Interviewer: What surface of the target does the binder cover?

Designer: A largely helical patch, where exposed hydrophobic side chains lie among acidic ones, on a carrier domain-containing protein from Ideonella sakaiensis. The binder is a nanobody. All structures and binding outcomes here are computed, not measured.

Interviewer: The target sequence is: METARAWLDRVAEEDFGAGLAGLPEDAKLRDHGLDSLDVLELTMAVEDAFGCEIDDAEVGDIDNVTVGRMLDLLERHAGLRRA

The starting nanobody is: QVQLVESGGGPVEAGGSLRLSCAASGRTSSVTFLAWFRQAPGKEREFLSVLIGRGDYISIADSVKGRFTMSRDPAKITVYLQMNGLKPEDTAVYYCAASSSRRLHLFSSPEIYDDWGQGTQVTVSS

The predicted pose of the binder on its target:
Amino acid sequence: METARAWLDRVAEEDFGAGLAGLPEDAKLRDHGLDSLDVLELTMAVEDAFGCEIDDAEVGDIDNVTVGRMLDLLERHAGLRRA
Amino acid sequence: QVQLVESGGGPVEAGGSLRLSCAASGRTSSVTFLAWFRQAPGKEREFLSVLIGRGDYISIADSVKGRFTMSRDPAKITVYLQMNGLKPEDTAVYYCAASSSRRLHLFSSPEIYDDWGQGTQVTVSS
């Protein structure tokens, strides 16, 4: 079973061409190759992969979503260990 | 299936303003985004603006940015297109369209829209 970090790094790379590996949790996704629509698509990818619904309030401002926020969502909704 | 009804079109003098409305009904819970397009006679449909329901994301086409704005009624599946500084070149049939596509970067492509309104005519006189 993948950790949340491994899942995120793999999907960002494979589906979005974005390298997130090794980034600190406060790194913003938009600074690392994921525009606002990519962030929305990534949250939908989590929903599709794990059969869950993620409220907009949990995501927050899509321009300021961080690696840590995505890890929080994956832990909460997918039950994955963080790292 | 989503039913879309545009309203608010009509004749207007150059420099004037109009506000178009699009009321959505039916299976609106699956709608990912609502968009405005227009089509002048003999031309292809032109993307104008989109509202993506997730994250309240709005995008406006560069050709009308600064003159057109899009908004929604938070209590309903109703979207608006506010058109200011209208020019004769804005004369067209204006369409509201809805999509359930999850491919968000394709929002300006007419082909991903499942449902279309019948359109409302805007005619800008000089």

Numbering runs sequentially along each chain, without an antibody scheme. Each round is compared with the parent sequence, the best design so far. Does the binder substitution Leu104Asn compromise binding?

Designer: Yes, severely, according to the prediction. Leu104, in CDR3, rests against the target's Leu37, Leu40, Glu41 and Met44, and its backbone hydrogen-bonds to Glu41. With asparagine, no reliable binding arrangement emerges. A small polar amide probably suits this greasy surface poorly.

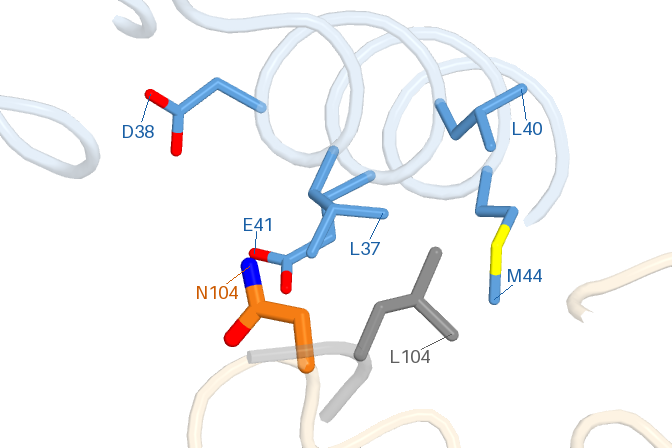
Leu104Asn near target Leu37, Leu40, Glu41 and Met44, with the old side chain gray, the new one orange and target residues blue. These views use one predicted model apiece and draw its polar contacts as dashes; the text follows the consensus of the predictions, so the two can differ.

Interviewer: Arg54Tyr, in CDR2: keep or toss?

Designer: Toss; predicted binding worsens. Arginine forms salt bridges with target Glu47 and Asp56 and hydrogen-bonds to the backbone of target Ile54. Tyrosine only grazes that aspartate, and has no positive charge to offer the acids.

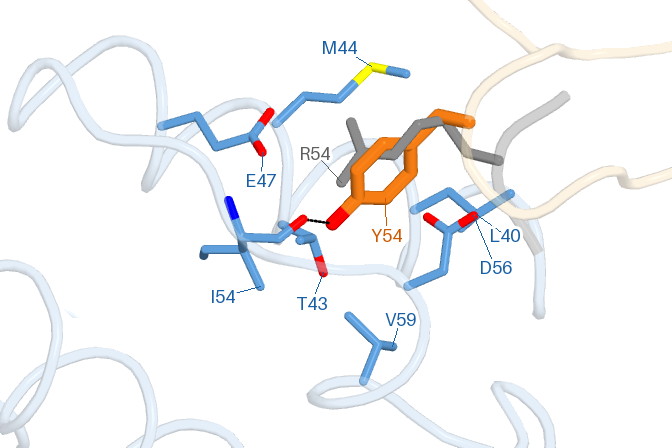
Arg54Tyr beside target Glu47, Ile54 and Asp56.

Interviewer: What consequence does Tyr57Arg have?

Designer: Modelled binding becomes much weaker. This CDR2 tyrosine lies against target Ser36 and Leu37, whereas the arginine variant cannot be placed with confidence. Even on an acidic target, a ring seems to suit this spot better than a positive charge.

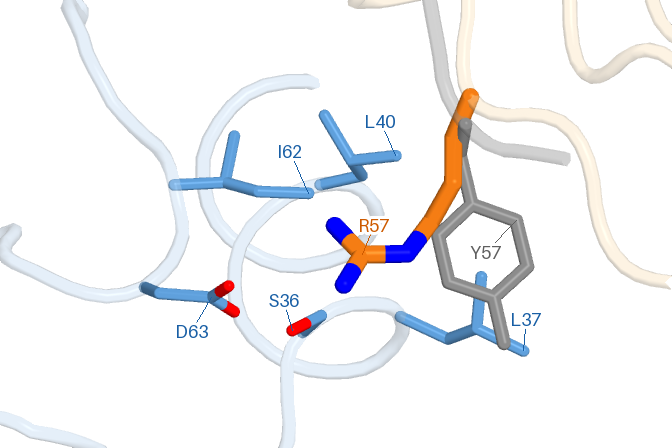
Tyr57Arg beside target Ser36, Leu37 and Leu40.

Interviewer: Could Phe33Met together with Arg102Lys weaken the interaction?

Designer: Unlikely; the pair is predicted to strengthen it, and both enter the parent sequence. Position 33, in CDR1, has no steady target contact either way. In CDR3, Lys102 keeps arginine's salt bridge to target Asp48 but loses its packing against Met44.

Elsewhere, binder Thr32 now meets Met44, and binder Arg54 gains a salt bridge to target Glu53. The binder's own Asp56 settles against the target's Asp56, which loses its hydrogen bond to the backbone of binder Gly55. This round alone cannot divide the credit.

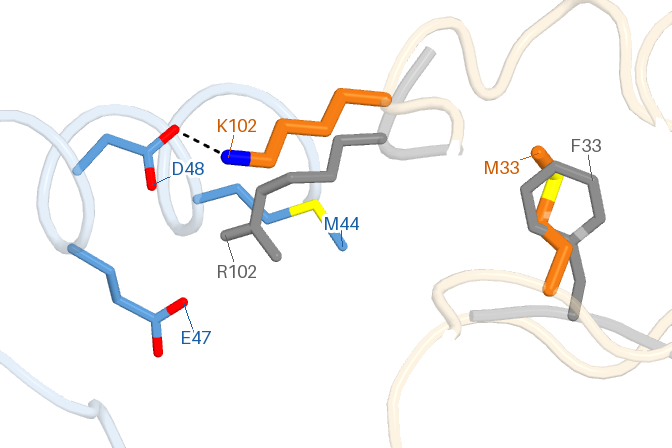
Arg102Lys and Phe33Met, with target Met44, Glu47 and Asp48.

Interviewer: Does Arg54Thr compromise binding relative to the parent sequence?

Designer: Yes, the computed loss is large. Arginine reaches target Glu47, Glu53 and Asp56, while the threonine variant finds no convincing fit. Threonine is neutral, and probably too short to span those acids.

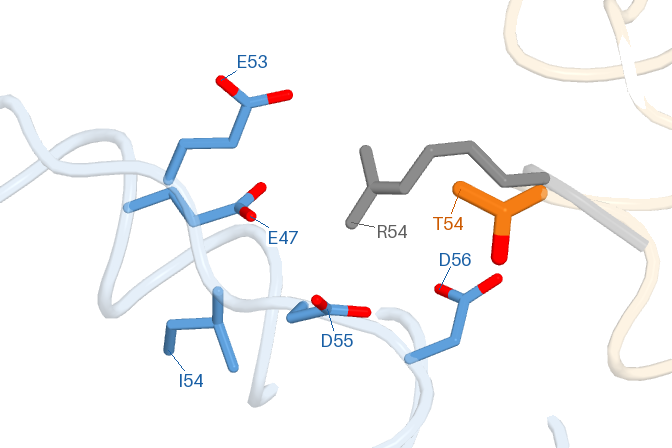
Arg54Thr beside target Glu47, Glu53 and Asp56.

Interviewer: His105Ser, in CDR3: keep or toss?

Designer: Toss; predicted binding worsens sharply. Histidine hydrogen-bonds to target Asp35 and Glu41 while nestling against Asp35, Leu37 and Asp38. Serine manages only a backbone hydrogen bond to Glu41, suggesting that the ring's combination of packing and polar bonding matters.

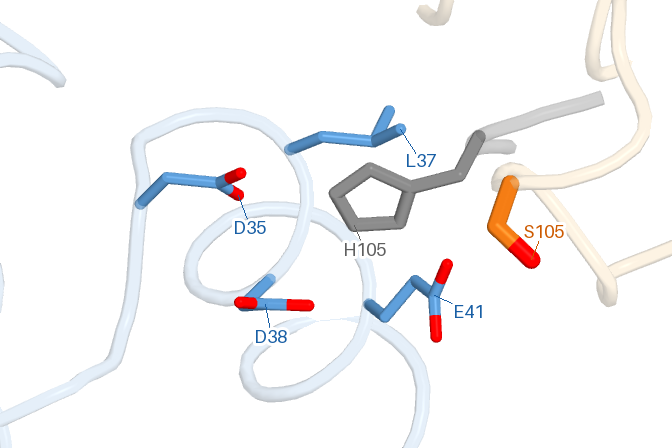
His105Ser beside target Asp35, Leu37, Asp38 and Glu41.

Interviewer: What does the reversal Lys102Arg do to binding?

Designer: Essentially nothing in the prediction, so lysine stays. Arginine keeps the salt bridge to target Asp48 and adds packing against it and Met44, without evident benefit. Either positive residue seems to serve, which points to Phe33Met as the likelier source of the earlier gain.

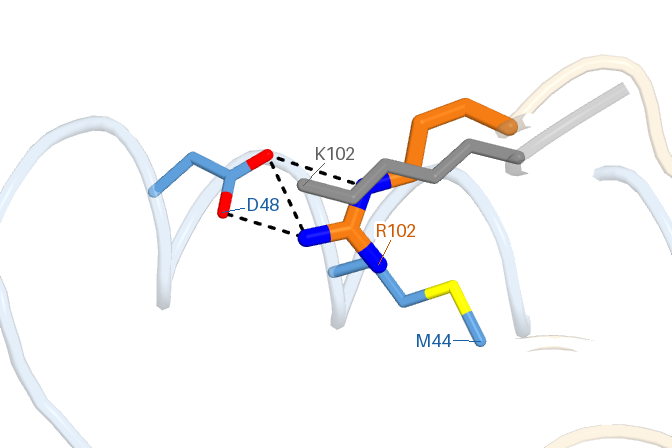
Lys102Arg beside target Met44 and Asp48.

Interviewer: Could Asp56Gly, in the binder's CDR2, weaken the interaction?

Designer: Unlikely; it is expected to stay similar, and the parent sequence stands. The binder's aspartate touches target Leu40 and Asp56, putting like charges close together. Glycine trades that for a backbone hydrogen bond to target Asp56, but binder Arg54 loses its salt bridge there. The effects may cancel.

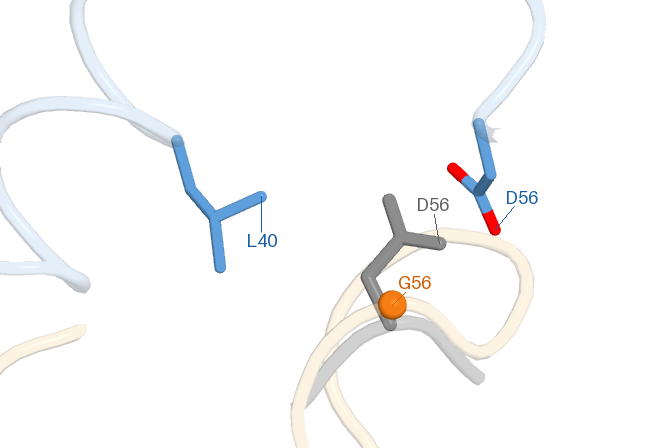
Binder Asp56Gly beside target Leu40 and Asp56.

Interviewer: Does Arg54Trp compromise binding?

Designer: Yes, modelled binding is weaker. Arginine's salt bridges and its hydrogen bond to target Ile54 give way to a glancing contact with target Asp56. As with tyrosine, bulk appears to be no replacement for charge.

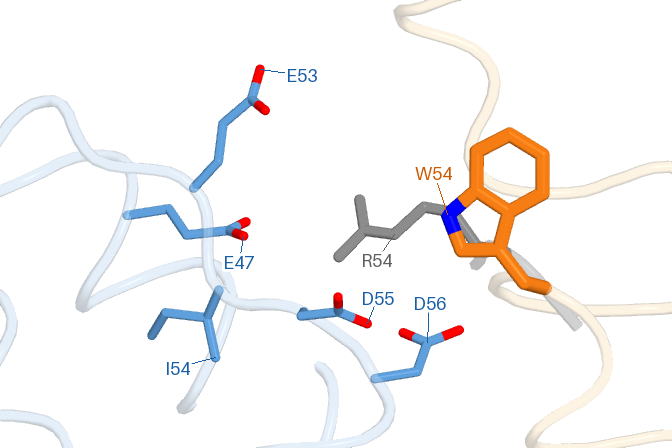
Arg54Trp beside target Glu47, Glu53, Ile54 and Asp56.

Interviewer: Lys102His with His105Trp: keep or toss?

Designer: Toss; predicted binding is far worse, with no dependable placement on the target. Histidine, mostly neutral, may fail to replace lysine's salt bridge to target Asp48, and tryptophan may be too large for the site by target Asp35 and Glu41. Either or both could be responsible.

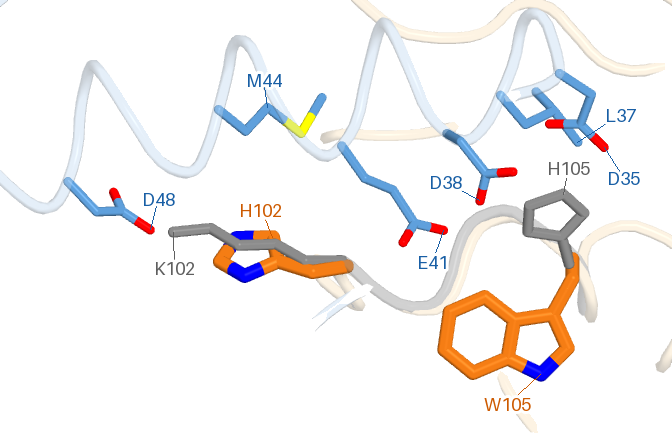
Lys102His and His105Trp, with target Asp35, Glu41 and Asp48.

Interviewer: What follows from combining Asp56Glu and Tyr57Arg in the binder?

Designer: Computed binding becomes much weaker. In the parent sequence, the aspartate touches target Leu40 and Asp56, and the tyrosine covers target Ser36, Leu37 and Leu40. The variant has no well-defined binding mode. Tyr57Arg is the likelier cause, given its earlier result alone.

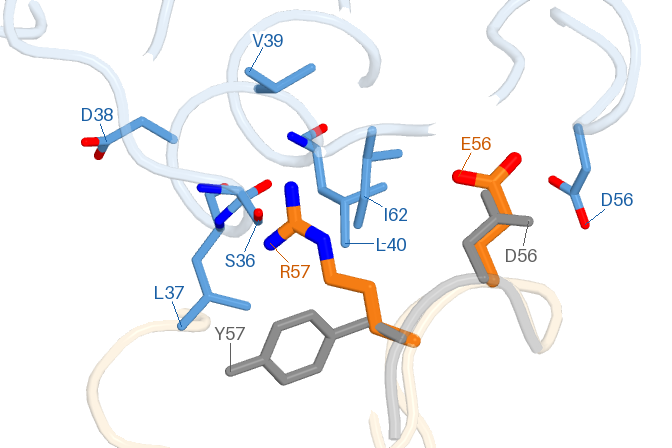
Binder Asp56Glu and Tyr57Arg, with target Ser36, Leu37, Leu40 and Asp56.

Interviewer: Could Lys102Asn weaken the interaction?

Designer: Yes, it is predicted to weaken it greatly. Asparagine touches target Met44 but gives up the salt bridge to Asp48, and binder Arg54 loses its bridge to target Glu53. Since lysine and arginine perform alike, positive charge looks like the requirement here.

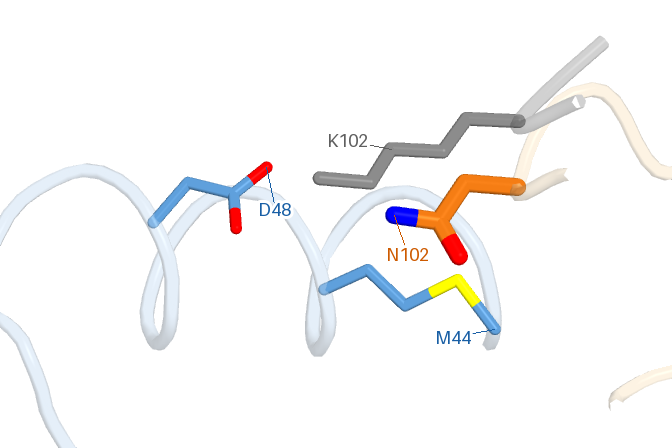
Lys102Asn beside target Met44 and Asp48.

Interviewer: Does Leu104Arg compromise binding?

Designer: Yes, heavily in the prediction, which no longer settles on a credible complex. Although target Glu41 is nearby, leucine's other partners are the hydrophobic Leu37, Leu40 and Met44. Burying a charge among them is probably costly.

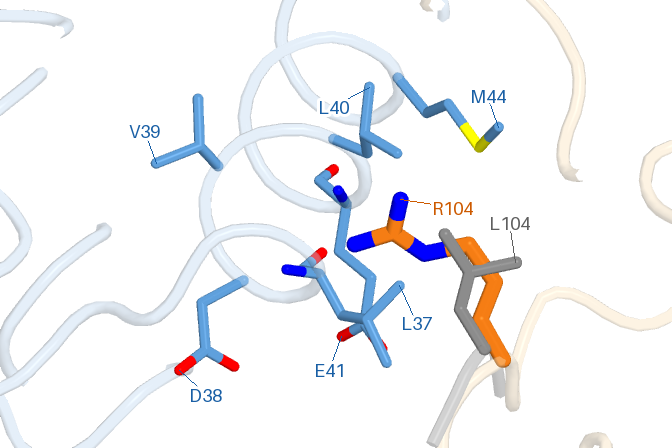
Leu104Arg beside target Leu37, Leu40, Glu41 and Met44.

Interviewer: His105Met: keep or toss?

Designer: Toss; expected binding drops steeply, and the binder's position becomes uncertain. Methionine offers bulk but cannot reproduce histidine's side-chain hydrogen bonds to target Asp35 and Glu41. Filling the space is apparently not enough.

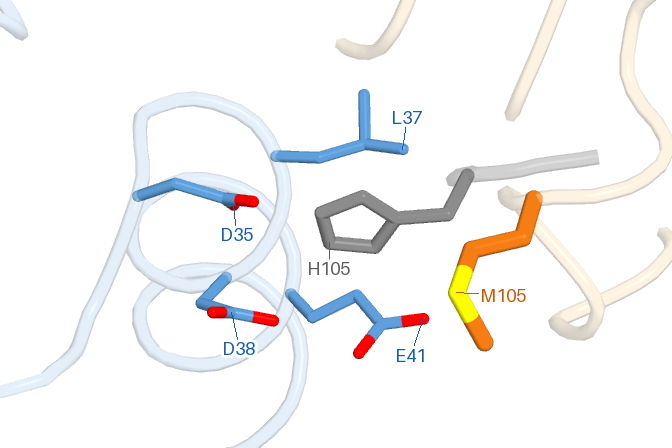
His105Met beside target Asp35, Leu37, Asp38 and Glu41.

Interviewer: What consequence do the binder substitutions Asp56Tyr and Tyr57Ala have together?

Designer: Predicted binding becomes weaker. The new Tyr56 removes the like-charge pairing, lies against target Leu40, Asp56 and Val59, and hydrogen-bonds to that aspartate's side chain and backbone. Ala57, however, only brushes target Leu37. Losing the ring at 57 may outweigh the new contacts, though the substitutions are not separated.

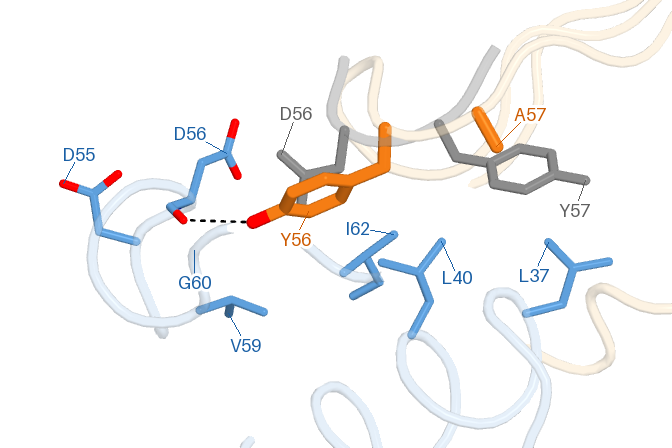
Binder Asp56Tyr and Tyr57Ala, with target Leu37, Leu40, Asp56 and Val59.

Interviewer: Could binder Asp56Glu alone weaken the interaction?

Designer: Unlikely; modelled binding stays similar, so aspartate remains. Glutamate keeps both the packing against target Leu40 and Asp56 and the like-charge pairing. Binder Arg54 loses its bonds to target Glu47, Ile54 and Asp56, and the contacts do not explain why that carries no clear cost.

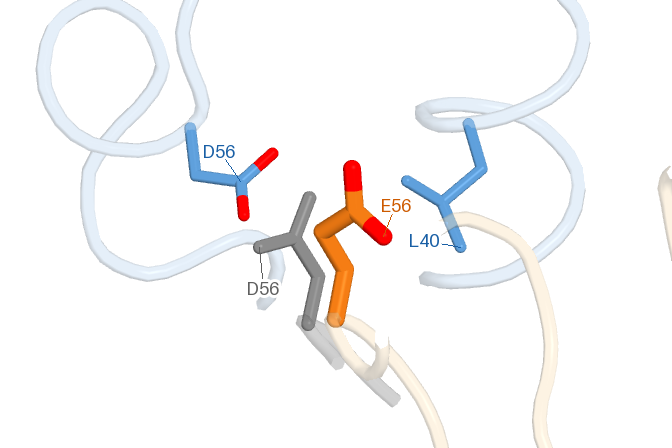
Binder Asp56Glu beside target Leu40 and Asp56.

Interviewer: Does Gly53Leu, in CDR2, compromise binding?

Designer: No, it is a predicted improvement and joins the parent sequence. Neither residue makes steady contact with the target. Binder Gly55 regains its backbone hydrogen bond to target Asp56, and the close like-charge pairing disappears, while binder Thr32 and Arg54 let go of target Met44 and Glu53, respectively. Leucine may act indirectly by shaping the loop.

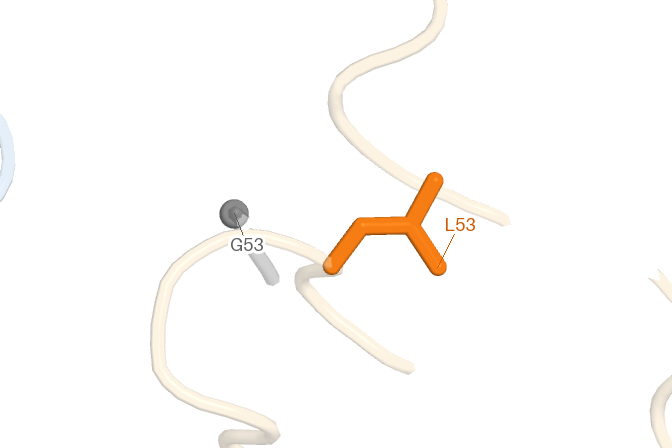
Gly53Leu, with no target residue near enough to be drawn.

Interviewer: Thr32Ile, in CDR1: keep or toss?

Designer: Keep; computed binding improves, so it is carried forward. Threonine has no stable target contact in this parent sequence, and isoleucine just reaches target Met44. A hydrophobic neighbor plausibly suits methionine, but so light a touch hardly explains the gain.

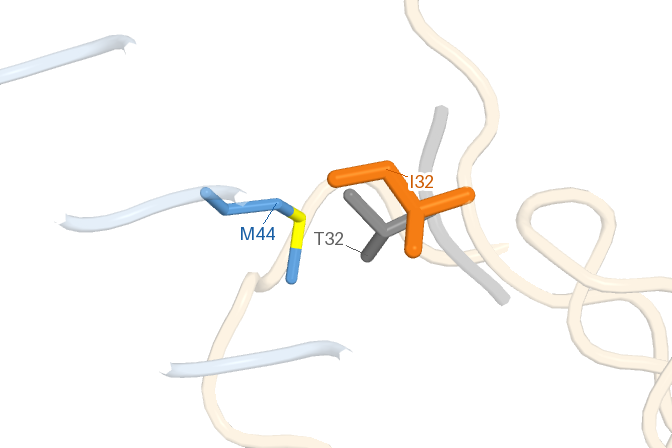
Thr32Ile beside target Met44.

Interviewer: What consequence does Leu104Lys with His105Arg have?

Designer: Predicted binding becomes much weaker, and no trustworthy complex emerges. Lysine probably suits leucine's hydrophobic site poorly, and arginine may not reproduce histidine's fit by target Asp35 and Glu41. Their shares of the loss cannot be separated.

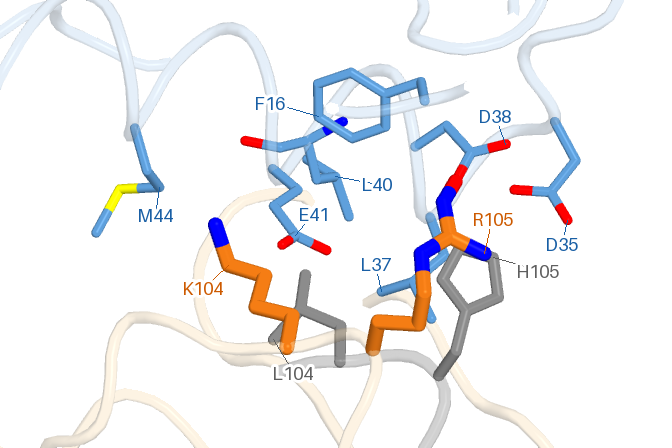
Leu104Lys and His105Arg, with target Asp35, Leu37, Leu40, Glu41 and Met44.

Interviewer: Which design comes out best overall?

Designer: The one carrying Thr32Ile, Phe33Met, Gly53Leu and Arg102Lys. Its predicted binding is far better than the starting nanobody's, with moderate confidence in the modelled interface.

Its sequence is: QVQLVESGGGPVEAGGSLRLSCAASGRTSSVIMLAWFRQAPGKEREFLSVLILRGDYISIADSVKGRFTMSRDPAKITVYLQMNGLKPEDTAVYYCAASSSKRLHLFSSPEIYDDWGQGTQVTVSS

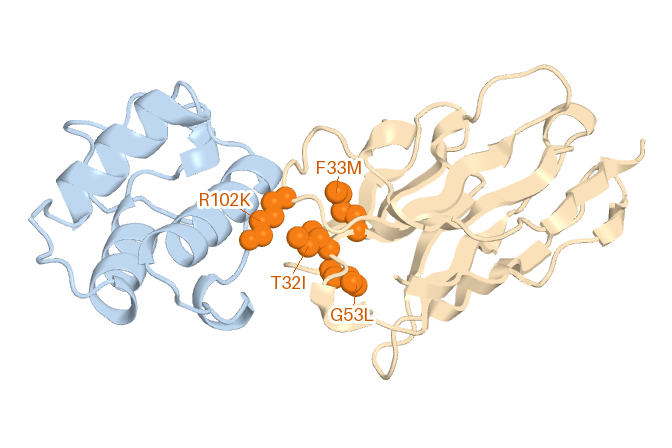
The final complex, with the target pale blue, the binder pale orange and side chains that differ from the start as orange spheres.

Interviewer: So what does this target want from a binder?

Designer: The predictions favor a hydrophobic center with charged and polar partners around it. In CDR3, that means leucine at 104 against target Leu37, Leu40 and Met44, histidine at 105 bonding to target Asp35 and Glu41, and lysine or arginine at 102 for target Asp48. Binder Phe107 also rests on Leu37, though no substitution tests it. In CDR2, they favor arginine at 54 facing target Glu47 and Asp56, and tyrosine at 57 over target Leu37. Binder position 56 is more tolerant, accepting aspartate, glutamate or glycine.

The predicted gains come with hydrophobic side chains at binder positions 32, 33 and 53, which touch the target lightly at most. The predictions argue against removing the positive charge at 54 or 102, replacing the histidine at 105, making 104 polar, or adding positive charge at 57 or 104 simply because the target is acidic.